# Design review: a minibinder for an anti-anti-sigma factor

The target is an anti-anti-sigma factor from Pseudokineococcus lusitanus.

Target sequence: MSAAGQDPAGVGTGSEQQPLRAAVHVDPADPERLWLTGDVDLHAVEAAGTGLWEALRGVRVVEAGGVTFMDSTGLRCLTAAMGGARLAGVRLTVVDPPPQVRHVLRVSGVEALVDVVEDGGPAPG

Starting binder sequence: PESARIAFEALVILLEDAASAKDPELREALVELAKEALKRFVEKVKKSGGSPEELKLLQEAIDFFREVFKEN

The two are predicted to dock like this:
């Protein structure tokens, strides 16, 4: 008895409440996770507030997959998080950096100091 | 060319953060990262043949490193 399920009846899925307006923010449910999205520049960091710098000390994972542009301000966020991770005896992880971010990591020398992990999309065989 | 400027910026950022860090353990961690970044910057300049601009950036990075630590 399968119903033809094509019903858009409104049942919210729930946990998809994050707006994309915060270009730089620490995950409110996971203080070790930093989200970078959109244009990561001085304006984005100023919008995150001065508490950002202390919070970055606890970051272990940077989700970079949504970055559309990053300048030296993004490097500032990464280096601050790297310092906190180094103090804790671990390496910062950068997840899914887009090509322009990977390029900045490589030419800046930061790539050697972090772990880059790409989203594990299935490899076609 | 501009990759040397990006490497210089990363180093300057690490050193500025180290200089302003109130926690000595954090400052030391940032210094360690800065030393590793400087080593990479030196290698980059050597590979590229050390253009005048690259040598100037390297000298500025070394001078800044010394200022931050008052190795004097």
């Amino acid at each position: 008895m399968s119903a033809a399920g094509q019903d858009p009846a409104g049942v919210g899925t729930g946990s998809e409440q994050q707006p994309l307006r915060a270009a730089v923010h620490v995950d409110p449910a996971d203080p070790e996770r930093l989200w970078l999205t959109g244009d990561v520049d001085l304006h984005a960091v100023e919008a995150a507030g001065t508490g950002l710098w202390e919070a970055l000390r606890g970051v272990r994972v940077v989700e970079a997959g949504g970055v559309t542009f990053m300048d030296s301000t993004g490097l500032r966020c990464l280096t601050a998080a790297m310092g906190g991770a180094r103090l804790a005896g671990v390496r910062l992880t950068v997840v899914d950096p887009p090509p322009q971010v990977r390029h900045v990591l490589r030419v800046s020398g930061v790539e050697a100091l972090v772990d880059v992990v790409e989203d594990g999309g299935p490899a076609p065989g | 060319p501009e990759s040397a400027r990006i490497a210089f910026e990363a180093l300057v950022i690490l050193l500025e953060d180290a200089a302003s860090a109130k926690d000595p353990e954090l400052r030391e961690a940032l210094v360690e990262l800065a030393k590793e970044a400087l080593k990479r910057f030196v290698e980059k300049v050597k590979k590229s043949g050390g253009s005048p601009e690259e040598l100037k950036l390297l000298q500025e990075a070394i001078d800044f490193f010394r200022e931050v630590f008052k190795e004097n």

The structures and the effect of every replacement are computed predictions, not measurements.

1. A7S underperforms the starting design in silico. In the binder's first helix, A7 rests against target S108, whereas serine forms a hydrogen bond to the backbone of target V107. The bond may not repay the cost of burying a hydroxyl group. The starting design remains the running best.

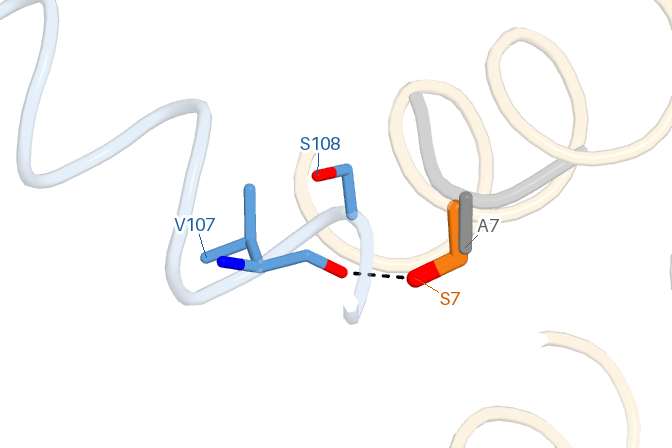
A7S near target V107 and S108, with the old side chain gray, the new one orange and the target's residues blue. Here and below, any dashes link polar atoms that lie close in one sampled model; some don't hold up in repeat predictions, and the text doesn't count them.

2. A29L comes out far behind in the prediction. In the binder's second helix, A29 fits against target R86 and L87. With leucine the binder cannot be placed reliably, so there are no new contacts to examine, but a lack of room is a plausible cause.

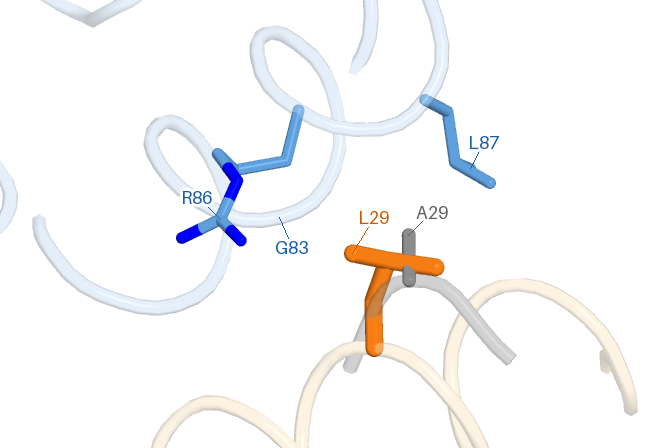
A29L beside target G83, R86 and L87.

3. E25A leaves predicted binding essentially unchanged and is not carried forward. Glutamate and alanine both only graze target L87 from the second helix, suggesting that the charge contributes little.

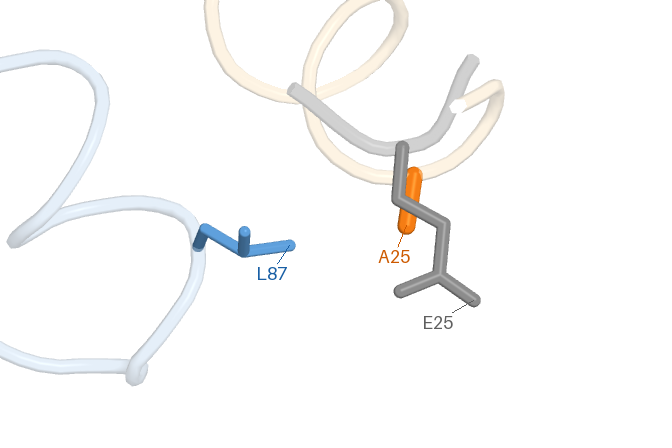
E25A shown with target L87.

4. A29G is predicted to be very damaging. Without the methyl group, this position loses target L87 and only brushes R86. Other contacts shift too, with binder I13 leaving target T79 and binder L30 leaving target G83. As leucine also fares badly, alanine seems to match the available space, and it favors a helix more than glycine does.

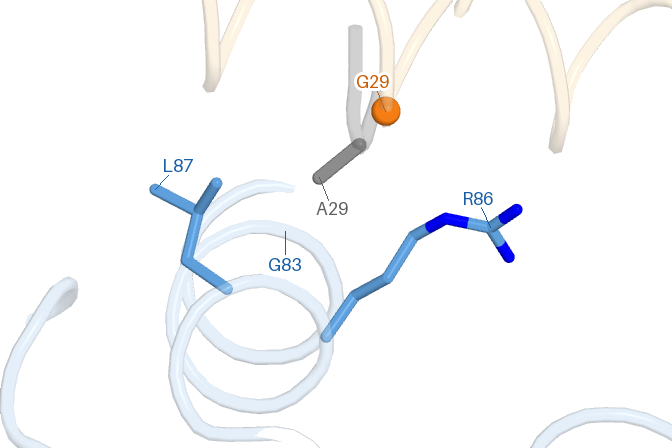
A29G beside target G83, R86 and L87.

5. With L33V, predicted binding is greatly reduced. From the second helix, L33 reaches target M82, R86 and L113. The shorter valine keeps M82 and L113 but loses R86, which also gives up its salt bridge to binder E36. Leucine may help hold that arginine in place by supporting its nonpolar stem.

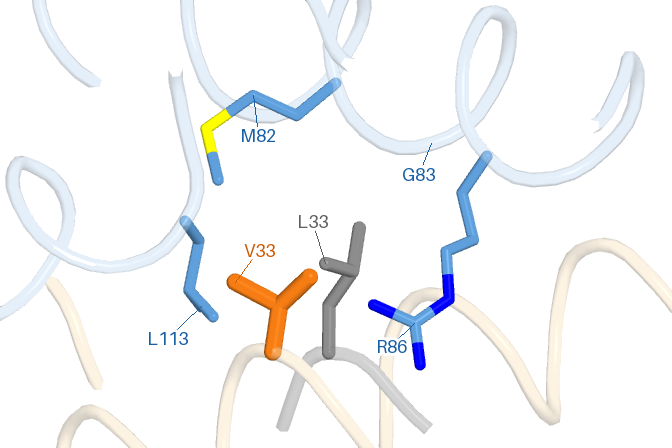
L33V among target M82, G83, R86 and L113.

6. L14Y underperforms by a wide margin in silico. L14, in the first helix, lies against target T79, and the tyrosine design yields no dependable bound arrangement. The ring may be too bulky, though there are no contacts to confirm this.

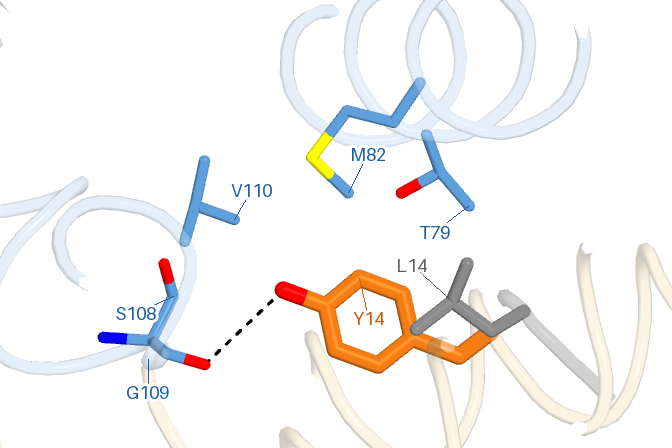
L14Y with target T79, M82, S108, G109 and V110.

7. L33M is predicted to be very harmful. Like valine, methionine retains target M82 and L113 but misses R86. Binder I6 and A7 also part from target S108, and binder L26 from target R57. Hydrophobicity alone appears insufficient at position 33, where leucine's particular shape probably matters.

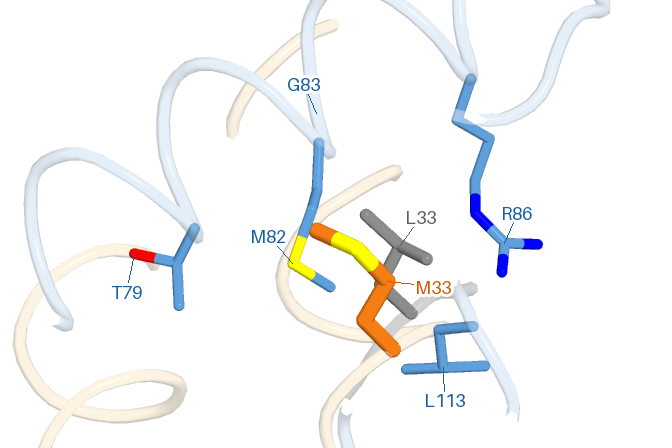
L33M among target T79, M82, G83, R86 and L113.

8. A7Y comes out behind in the prediction, leaving the starting design as the running best. Tyrosine preserves alanine's contact with target S108 and adds G109, so the contacts do not explain the decline. Touching more of the target need not mean fitting it better.

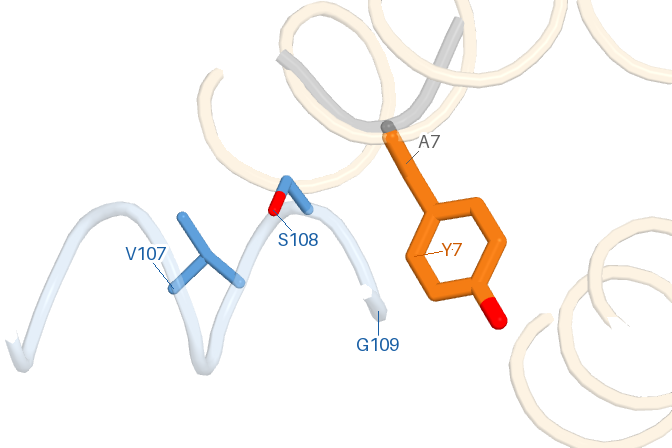
A7Y near target V107, S108 and G109.

9. L26Y outperforms the starting design in silico and becomes the running best. In the second helix, L26 meets target R57 and G83. Tyrosine keeps both, adds target G84 and forms a hydrogen bond to the backbone of target A80. Glycines leave a helix surface open, which probably suits a flat ring with a polar tip. Meanwhile, target R86 switches its salt bridge from binder E36 to E32, and binder I13 and L30 lose target T79 and G83, respectively.

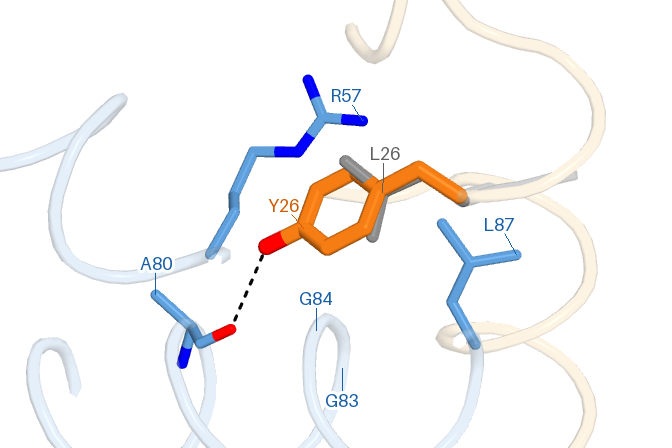
L26Y with target R57, A80, G83, G84 and L87.

10. S3A, made on the design carrying Y26, is predicted to be harmless but brings no gain and is not kept. Either side chain sits against target V107 from the start of the first helix, so the hydroxyl seems dispensable.

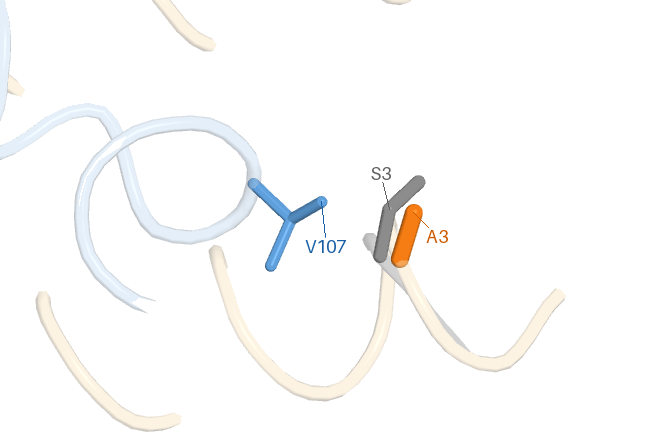
S3A beside target V107.

11. K44R comes out about level with the running best in the prediction, and lysine stays. K44, late in the second helix, only skims target V107, while arginine forms a hydrogen bond to its backbone. At the edge of the interface, competition from water may leave such a bond worth little.

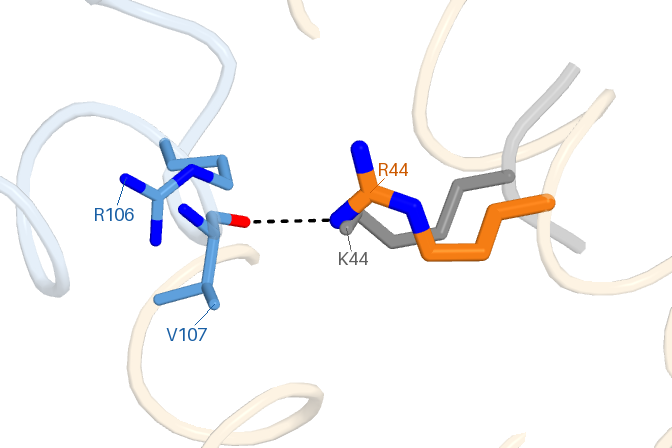
K44R near target R106 and V107.

12. With A37S, predicted binding is about unchanged, and the replacement is dropped. This second-helix position trades a marginal contact with target L113 for an equally marginal one with S108. Target R86 moves its salt bridge from binder E32 back to E36, suggesting that either glutamate can serve.

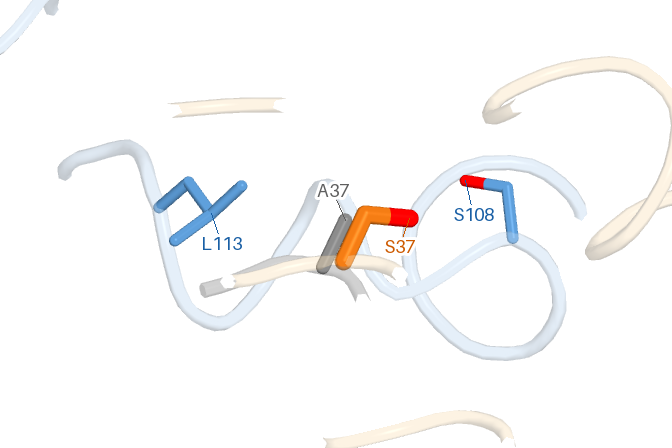
A37S shown with target S108 and L113.

13. E9L is predicted to be advantageous and joins L26Y in the running best. In the first helix, E9 forms a hydrogen bond to target S72, and leucine instead nestles against the same residue. A nonpolar side chain may cover this spot without the cost of stripping water from a charge.

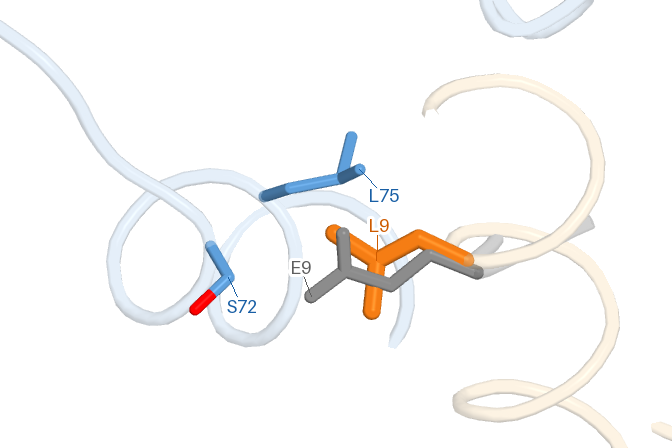
E9L near target S72 and L75.

14. A7M is predicted to be tolerated, roughly matching the running best, and is not retained. Methionine contacts target S108 just as alanine does. Size alone therefore seems not to explain the results with serine and tyrosine. Their hydroxyl groups could be the drawback, although both were tried on the starting design.

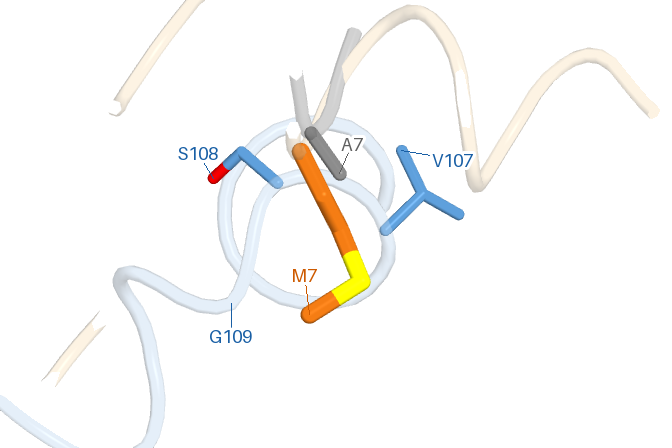
A7M near target V107, S108 and G109.

15. K44Y underperforms the running best in silico and is discarded. Lysine's faint touch on target V107 gives way to no lasting target contact. So small a loss hardly explains the result, though the tolerance of arginine hints that a flexible, positive side chain suits this position.

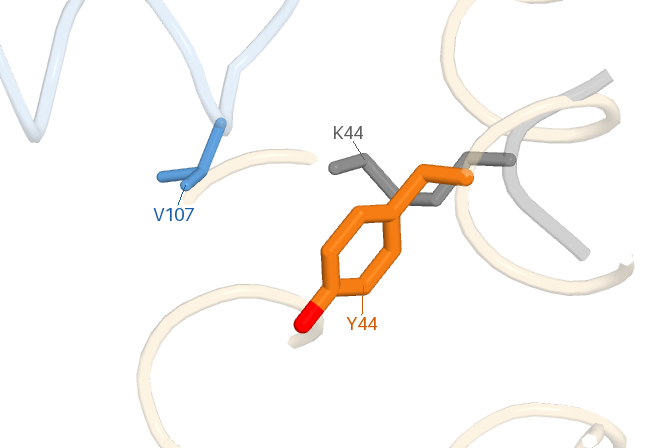
K44Y shown with target V107.

16. With A37L, predicted binding is improved, and this design becomes the running best, keeping L9 and Y26. Alanine scarcely reaches target L113, whereas leucine settles against G109, V110 and L113. It appears to fill a hydrophobic space that both alanine and serine are too short to occupy.

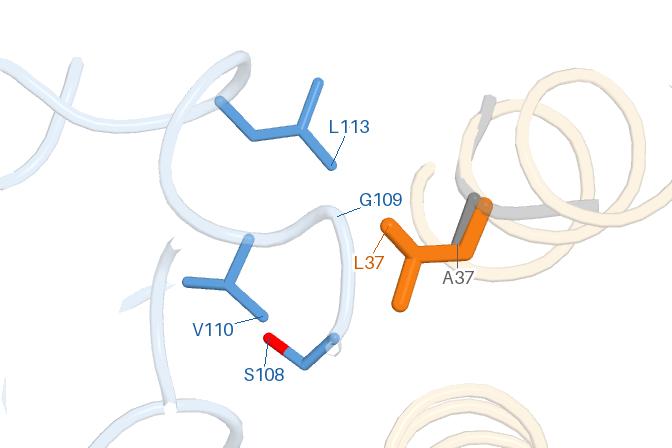
A37L among target S108, G109, V110 and L113.

17. K56R makes no appreciable difference in the prediction and is not adopted. Neither side chain makes a stable target contact from the binder's third helix. Binder E25 comes to rest on target L87, without evident benefit.

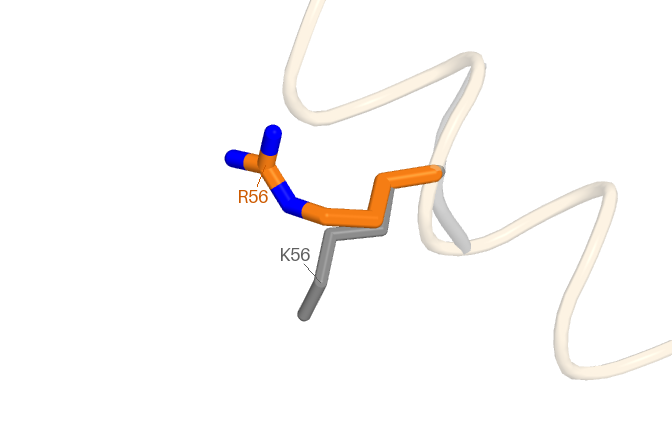
K56R, with no target residue close enough to be drawn.

The best design overall is design 16, which combines E9L, L26Y and A37L. It comes out far ahead of the starting design in the prediction, and its interface is modelled with confidence.

Final binder sequence: PESARIAFLALVILLEDAASAKDPEYREALVELAKELLKRFVEKVKKSGGSPEELKLLQEAIDFFREVFKEN

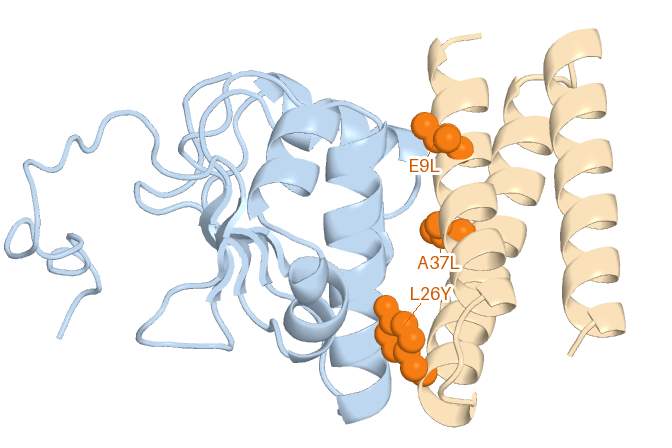
The whole final complex, with the target pale blue, the binder pale orange and the side chains that differ from the start as orange spheres.

The predictions favor a binder that presents a largely nonpolar face on two helices. In the second helix, they favor tyrosine at 26 to cover target G83 and G84 and bond to the A80 backbone, alanine at 29 against target R86 and L87, leucine at 33 against target M82 and R86, and leucine at 37 to reach target G109, V110 and L113. In the first helix, they favor leucine at 9 by target S72, leucine at 14 by target T79, and alanine or methionine at 7 by target S108.

Binder I6 and I13 extend this face, and binder R40 lies against target A112. Salt bridges link binder D17 to target R76, and binder E32 and E36 to target R86. None of these positions is varied, so their importance is inferred from the modelled structure alone.

The predictions weigh most heavily against leucine or glycine at binder position 29, valine or methionine at 33, and tyrosine at 14. They also disfavor serine or tyrosine at 7 and tyrosine at 44. A new hydrogen bond is not enough by itself: each predicted gain comes with new close packing against the target, while A29 and L33 stay as they are.